# Fitting a minibinder to an acidic helical surface

How does a small protein grip a surface where oily side chains lie among negative charges? It has to cover the former without leaving the latter short of water or a partner. That is the problem posed to an 84-residue minibinder by a largely helical site on a UVR domain-containing protein from Araneoidea.

Target: MFVSLKENMDVTPLKTQRKSLRTSITLSAKVIEEELMKEVPHVDELSILKRQISDKFSRLEKCQRGISNIILKEETDELAYEEDFMKAEIYRDRFSELCAKKKDYL

Starting binder: SALGRMSPEEFAREMRESYAFRLLESLRERGGEGLTREQAARLRNPFAKYARAMAERSGNPENEEVARELLAEFERKLRELLAR

The two are predicted to dock like this:
Amino acid sequence: MFVSLKENMDVTPLKTQRKSLRTSITLSAKVIEEELMKEVPHVDELSILKRQISDKFSRLEKCQRGISNIILKEETDELAYEEDFMKAEIYRDRFSELCAKKKDYL
Amino acid sequence: SALGRMSPEEFAREMRESYAFRLLESLRERGGEGLTREQAARLRNPFAKYARAMAERSGNPENEEVARELLAEFERKLRELLAR
């Protein structure tokens, strides 16, 4: 399929959205980690925080798949794809690790 | 736990949930153009590096073989996309 380079190949709005989601997830993760370090964590607050960060991560996953598909198909710098892929996997691993920590309290 | 050793089943699940593996499956489900060999290598090579690194960090030697099996599966599925 041929698509207009101006309209269908522009990854910038997705990267902007990804940056916002990553920042929000990072802040949410810090709040969760601080709560988990308390002697008596507030379970109700952790439950709310878990739902919120899971929603943000679901939106991040959709965004990341769109970015990865565009980069893969546009024949951009191969190093750029590899770097983007590895960074995205690091964020996914952090989320998986955080979810495992929350299970320890539930 | 995420901090302990990963069982082969946990490891395989995590690898199939990686962005590279999920993009591969999404591409296989869609119609349209397949992948060139260059595009396939671009998808395959980072996954191979990632799977090897994660297997080494998992604390379970069995996961190195699981990673090889997952890469073989990845490559079989990639072949279906070549010259589509």
């Amino acid at each position: 399929m041929f698509v207009s380079l101006k309209e269908n190949m522009d990854v910038t709005p997705l990267k902007t959205q990804r940056k916002s989601l990553r920042t929000s997830i990072t802040l949410s993760a810090k709040v969760i980690e601080e709560e988990l370090m308390k002697e008596v964590p507030h379970v109700d607050e952790l439950s709310i925080l878990k739902r919120q960060i899971s929603d943000k991560f679901s939106r991040l996953e959709k965004c990341q798949r769109g970015i990865s598909n565009i980069i893969l198909k546009e024949e951009t710098d191969e190093l750029a794809y590899e770097e983007d892929f590895m960074k995205a996997e690091i964020y996914r691993d952090r989320f998986s690790e955080l979810c495992a920590k929350k299970k320890d309290y539930l | 736990s995420a901090l302990g050793r990963m069982s082969p089943e946990e490891f395989a699940r995590e690898m199939r949930e990686s962005y590279a593996f999920r993009l591969l499956e999404s591409l296989r489900e869609r119609g349209g153009e397949g992948l060139t060999r260059e595009q396939a290598a671009r998808l395959r090579n980072p996954f191979a590096k990632y799977a090897r690194a994660m297997a080494e960090r998992s604390g379970n030697p069995e996961n190195e073989e699981v990673a090889r099996e997952l890469l073989a599966e990845f490559e079989r599925k990639l072949r279906e996309l070549l010259a589509r």

The target offers L72, Y81, F85 and M86 for packing, amid acids such as E78, E82, E89 and D93 and a few bases, including R65 and R92. Every structure here, like every gain or loss in binding, is a computational estimate rather than a measurement. Each step modifies the best design so far and is compared with it.

## Step 1

Problem: State whether R30->Y + Q39->I + L43->P is favourable or unfavourable for binding.

Solution: Unfavourable, in the prediction, and no reliable pose emerges. Binder Q39 originally rests against target L72. Proline at 43 plausibly disrupts the binder's third helix, though its effect is not isolated.

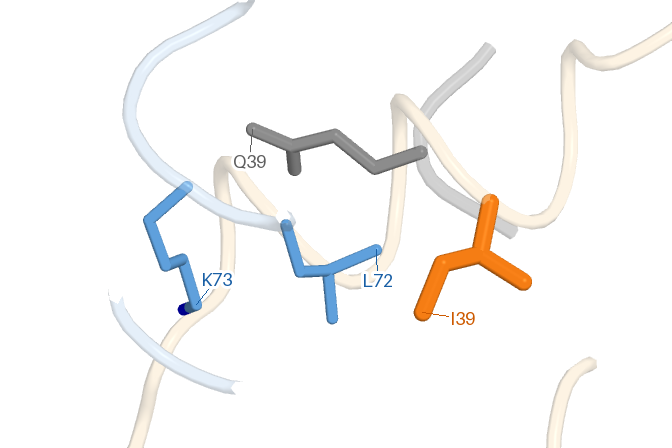
Q39->I laid onto the earlier pose, with the old side chain gray, the new one orange and target L72 and K73 blue. Each close-up shows one of several predicted models, with close polar atoms joined by dashes; some don't hold up in repeat predictions, and the text doesn't count them.

## Step 2

Problem: True or false: R30->Q + L43->K + K49->I weakens binding.

Solution: True, predicted binding weakens, and the placement is uncertain. Isoleucine cannot keep binder K49's salt bridge to target E82, and lysine at 43 would bring charge beside target L72 and Y81.

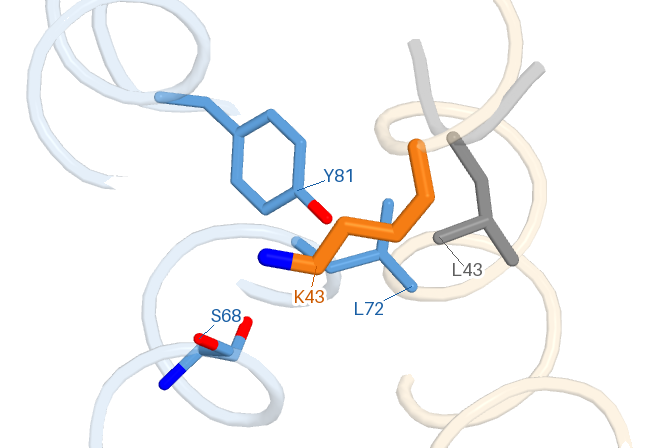
L43->K laid onto the earlier pose, near target S68, L72 and Y81.

## Step 3

Problem: Could you say whether the binder attaches better after E33->L + K49->R + Y50->F?

Solution: No, it is predicted to attach less well, with no dependable pose. Binder Y50 lies against target F85, M86 and E89 and hydrogen-bonds to D93. Phenylalanine lacks the hydroxyl for that bond, which may contribute.

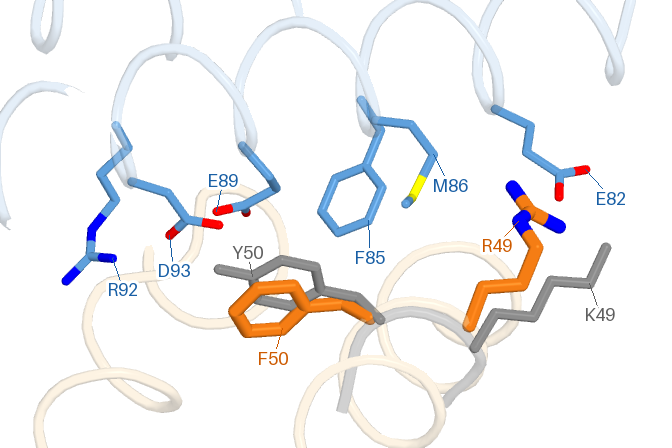
Y50->F + K49->R laid onto the earlier pose, near target E82, F85, M86, E89 and D93.

## Step 4

Problem: Is Q39->F + L43->F + K49->N favourable or unfavourable?

Solution: Unfavourable, as computed. With no trustworthy pose, we can only infer why: two new rings may crowd target L72 and Y81, while asparagine gives up the salt bridge to target E82.

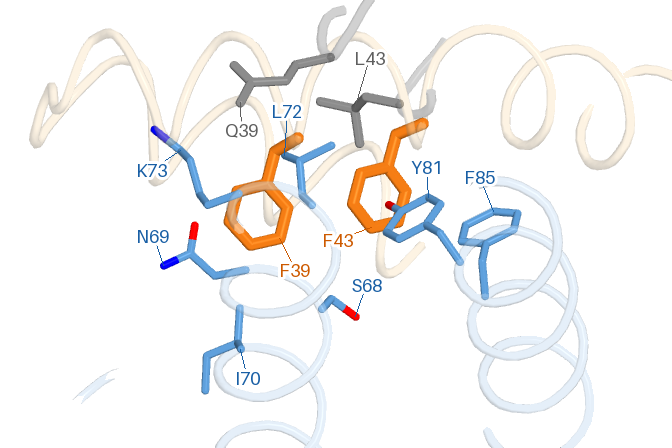
L43->F + Q39->F laid onto the earlier pose, near target L72, K73, Y81 and F85.

## Step 5

Problem: True or false: S18->Q + Y19->N + P46->N makes a weaker binder.

Solution: True, it is predicted to be weaker, and its position is unresolved. Binder Y19 spreads across target E61, Q64, A88, E89 and R92, and binder P46 meets target Y81, E82 and F85. Small, polar asparagine probably replaces that packing poorly.

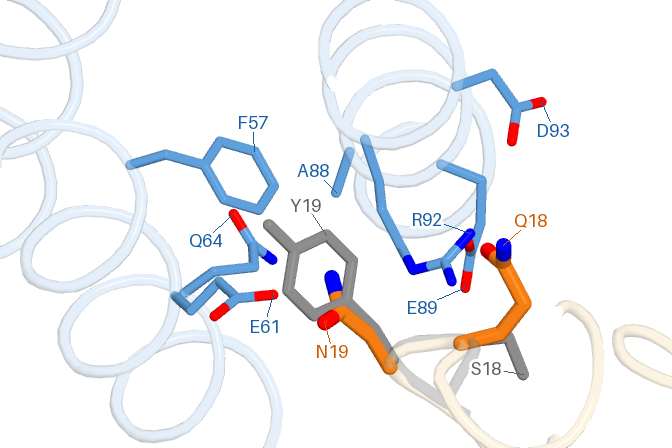
Y19->N + S18->Q laid onto the earlier pose, near target E61, Q64, A88, E89 and R92.

## Step 6

Problem: Would you say the binder attaches better after E14->R + P46->A + Y50->K?

Solution: No, modelled attachment is poorer. Reversing binder E14's charge removes its salt bridge to target R92, and position 50 loses the ring that lies on target F85. No reliable pose shows what the new side chains do, so the cause stays open.

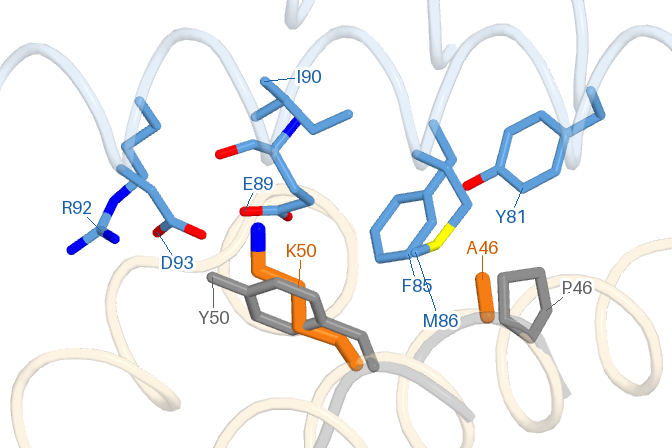
Y50->K + P46->A laid onto the earlier pose, near target Y81, F85, E89 and D93.

## Step 7

Problem: State whether Y19->M + P46->Y + K49->R + Y50->K helps or hinders binding.

Solution: It hinders predicted binding and leaves the docking uncertain. Both of the binder's interface tyrosines disappear, and a bulky ring at 46 may not fit where proline meets target Y81 and F85.

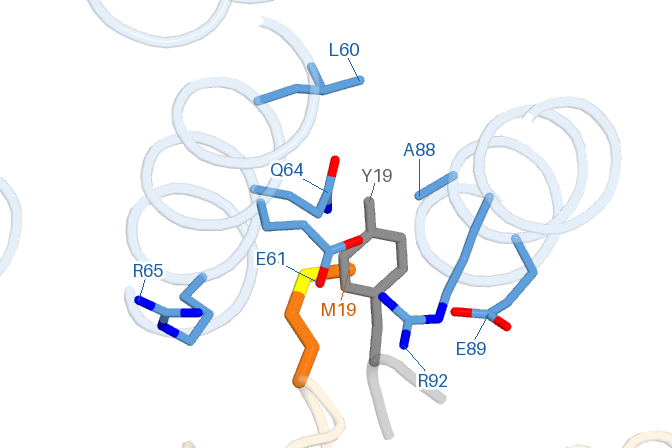
Y19->M with target E61, Q64, A88, E89 and R92.

## Step 8

Problem: True or false: Y19->K + A20->G + K49->R weakens binding.

Solution: True, by the computation, so the starting binder remains the best design so far. No pose is convincing. Lysine probably cannot reproduce binder Y19's broad contact, and glycine removes the methyl group touching target F85.

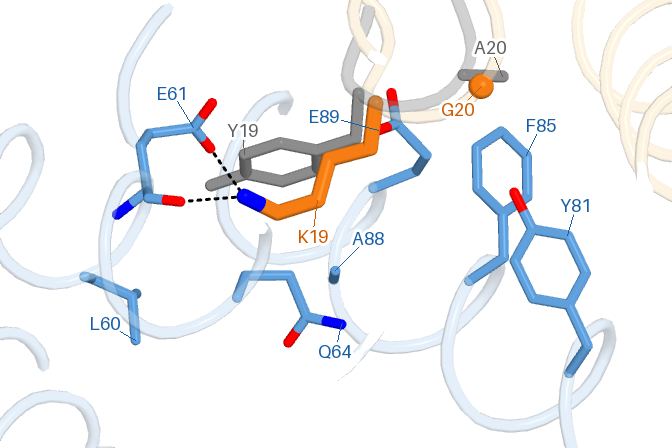
Y19->K + A20->G with target E61, Q64, F85, A88 and E89.

## Step 9

Problem: Could you say whether R22->Q + E38->R + P46->A improves attachment?

Solution: Yes, the binder is predicted to attach better, and we carry all three forward. Binder R22 pairs with target E61 but sits near the positive R65 and R92; glutamine sheds both attraction and repulsion. Position 38, previously without a steady partner, now forms a salt bridge with target E78. Binder A46 still touches target Y81 and F85. Better charge matching is a likely explanation.

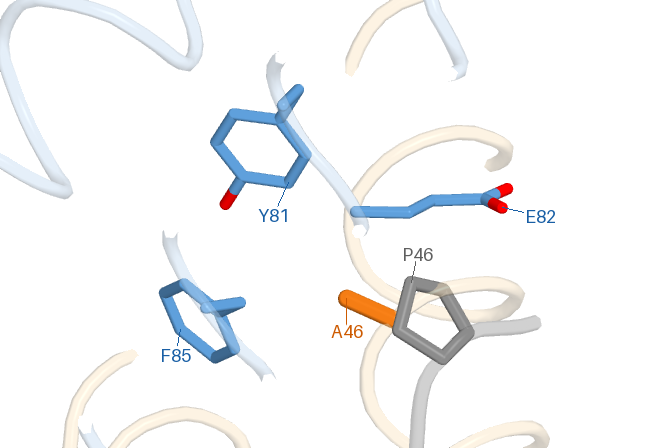
P46->A with target Y81, E82 and F85.

## Step 10

Problem: State whether L23->H + L35->F + Y50->K is favourable or unfavourable.

Solution: Strongly favourable in the prediction, making this the best design so far. Where binder L23 touches target S68, histidine also reaches L72 and Y81 and hydrogen-bonds to N69 and Y81. Binder K50 trades tyrosine's hydrogen bond for salt bridges to target E89 and D93, while lying against F85. Both residues seem suited to a surface that needs packing and polar partners together. Binder F35 makes no lasting contact, but L43 settles onto target L72 and Y81.

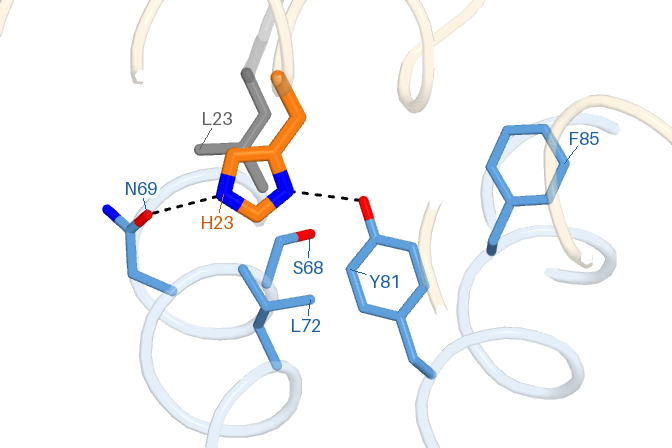
L23->H with target S68, N69, L72 and Y81.

## Step 11

Problem: True or false: E17->P + L43->D + K50->R makes a weaker binder.

Solution: True, far weaker as modelled, with no credible pose. Aspartate would press a charge against target L72 and Y81, and proline may disturb binder E17's backbone hydrogen bond to target R92. Arginine keeps the charge at 50, but its own effect is unknown.

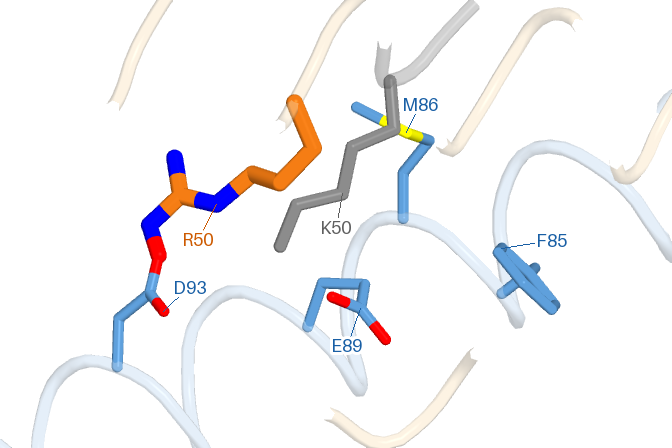
K50->R with target F85, M86, E89 and D93.

## Step 12

Problem: Does the binder attach better after A2->L + S26->Q + F47->Y?

Solution: Yes, predicted attachment improves, and all three stay. The longer glutamine at 26 reaches target R65, where serine has no steady contact. Binder position 2 remains unengaged, and 47 only grazes target F85 before and after, so the contacts explain little more.

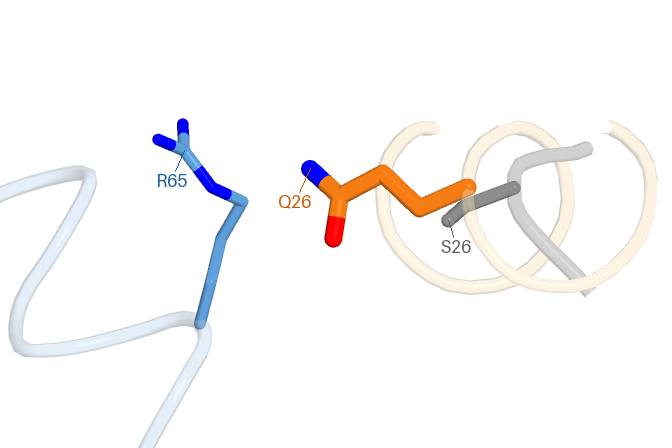
S26->Q with target R65.

## Step 13

Problem: Is A20->V + Q26->F + F35->D favourable or unfavourable?

Solution: Strongly unfavourable, as computed, and the binder cannot be placed reliably. Branched valine may be too large where binder A20 meets target F85, and phenylalanine replaces the glutamine resting on target R65. Their effects cannot be separated from the new charge at 35.

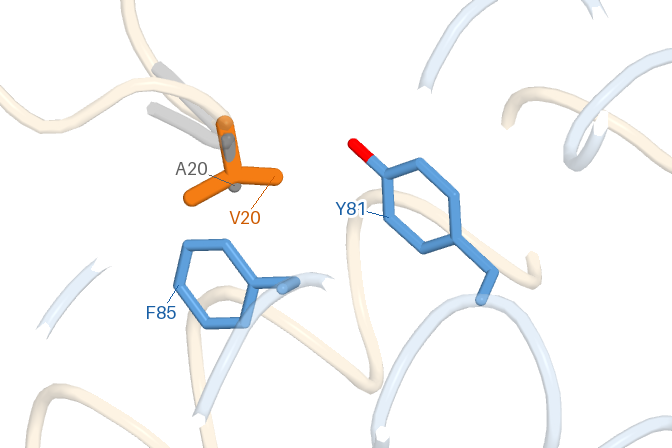
A20->V with target Y81 and F85.

## Step 14

Problem: True or false: E17->Q + H23->Y + Q26->S + F35->L weakens binding.

Solution: True, predicted binding falls sharply. Tyrosine at 23 keeps the hydrogen bond to target N69 and the contact with L72, but loses histidine's hold on Y81 and S68. Binder S26 no longer reaches target R65, and binder L43 slips off target L72. These losses probably matter more than position 17, whose backbone bond survives.

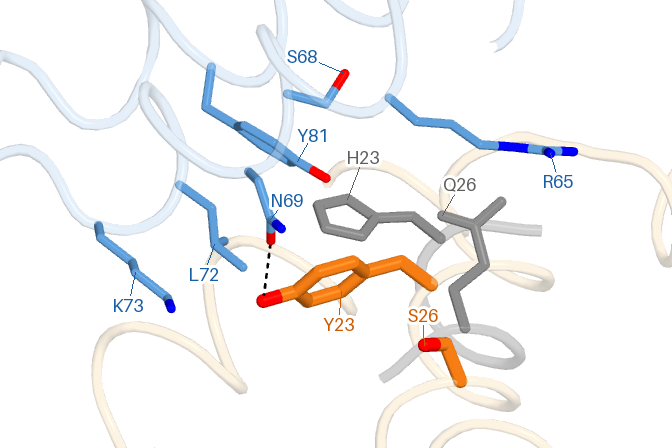
H23->Y + Q26->S with target R65, S68, N69, L72 and Y81.

## Step 15

Problem: Could you say whether E17->D + A46->F + K49->Y improves attachment?

Solution: No, the binder is expected to attach far less well, and no clear pose appears. Phenylalanine probably overfills alanine's place against target Y81 and F85, echoing tyrosine in step 7. Position 49 also loses the charge that pairs with target E82.

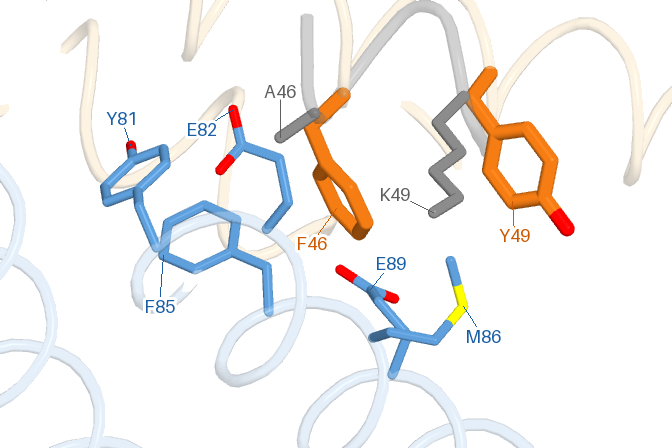
A46->F + K49->Y with target Y81, E82, F85 and M86.

## Step 16

Problem: State whether H23->N + F35->W + Q39->V is favourable or unfavourable.

Solution: Strongly unfavourable in the prediction. The pose shifts: binder W35 gains contact with target L72, E75 and E78, and position 39 moves from target L72 to E78 and Y81. Asparagine at 23 holds target Y81 but loses S68, N69 and L72. New contacts apparently need not repay those they displace.

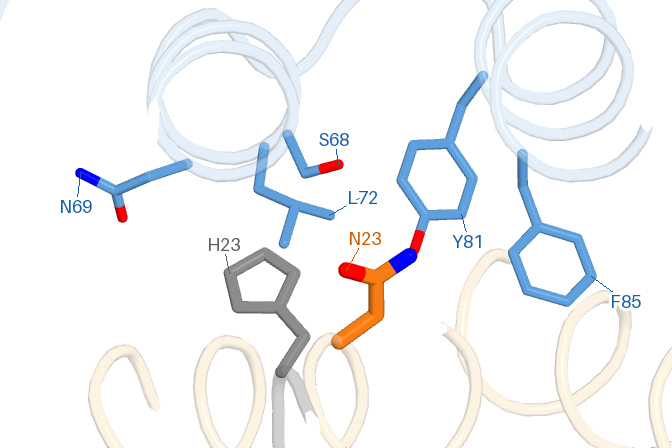
H23->N with target S68, N69, L72 and Y81.

## Step 17

Problem: True or false: E14->R + A20->G + A53->E + M54->F makes a weaker binder.

Solution: False, it is predicted to be stronger and becomes the best design so far. Binder E14 by now sits near the like-charged target D93; arginine instead forms salt bridges with D93 and E97 and touches S96, a plausible source of the gain. Binder G20 gives up most of alanine's contact with target F85, while E53 and F54 only brush the surface. Elsewhere, binder Q22 gains hydrogen bonds to target E61 and R65, and binder K49 loses its salt bridge.

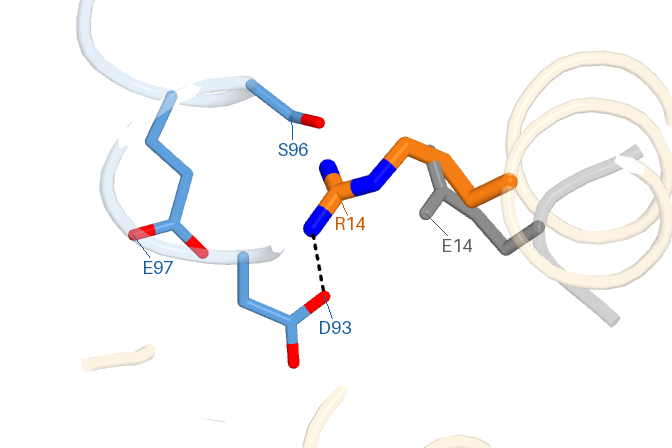
E14->R with target D93, S96 and E97.

## Step 18

Problem: Would you say the binder attaches better after G20->A + H23->L + K49->R?

Solution: No, modelled attachment is poorer, and we keep the previous design. Leucine touches target S68, N69, L72 and Y81 but cannot make histidine's hydrogen bonds, and binder R14 loses target S96 and E97. These losses seem to outweigh the restored packing on target F85 and salt bridge to E82.

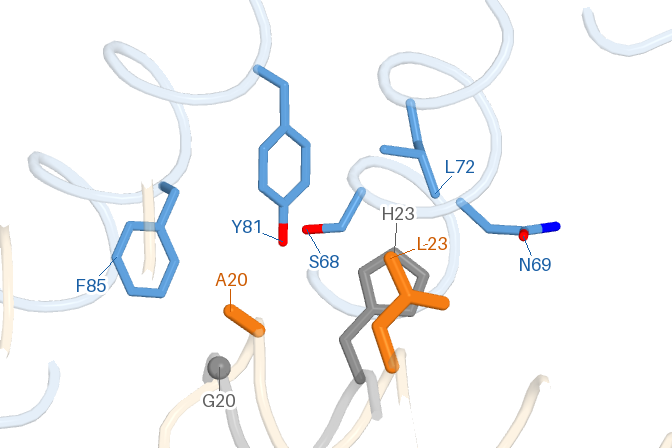
H23->L + G20->A with target S68, N69, L72, Y81 and F85.

## What this target wants

The best design overall comes from step 17 and carries the substitutions of steps 9, 10, 12 and 17. It is predicted to bind far better than the starting binder, with a confidently modelled interface.

Final binder: SLLGRMSPEEFARRMRESYGFQHLEQLRERGGEGFTRRQAARLRNAYAKKAREFAERSGNPENEEVARELLAEFERKLRELLAR

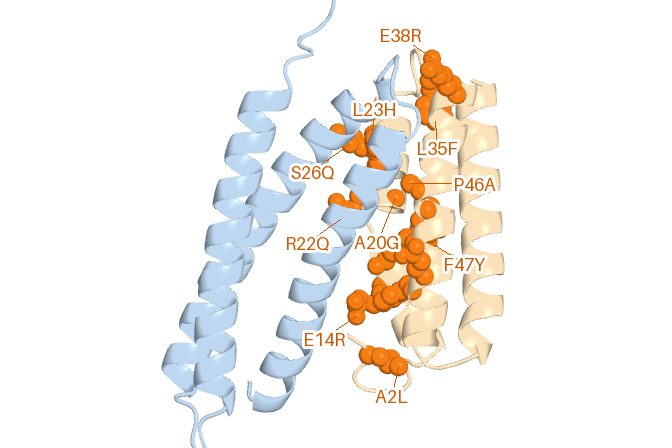
The final complex, with the target pale blue, the binder pale orange and side chains that differ from the start as orange spheres.

Notice that E14->R + P46->A + Y50->K loses in step 6, yet all three appear here. Context matters, and since no substitution is tested alone, each lesson is an inference.

For packing, the predictions favour tyrosine at binder position 19, spread between target E61 and R92, and leucine at 43 against target L72 and Y81. They favour small residues at 20 and 46, beside target F85. At 23 they prefer histidine, which packs while hydrogen-bonding to both target N69 and Y81.

Around this core, they favour positive side chains facing acids: binder R14 toward target D93 and E97, binder R38 and R42 toward target E78, and binder K50 toward target E89 and D93. Neutral glutamine suits position 22, near the target's own arginines.

They discourage replacing binder Y19 or H23, adding bulk at 20 or 46, and putting charge or proline at 43. Every step that replaces binder K49 also loses, so the predictions favour leaving that lysine against target E82 and M86.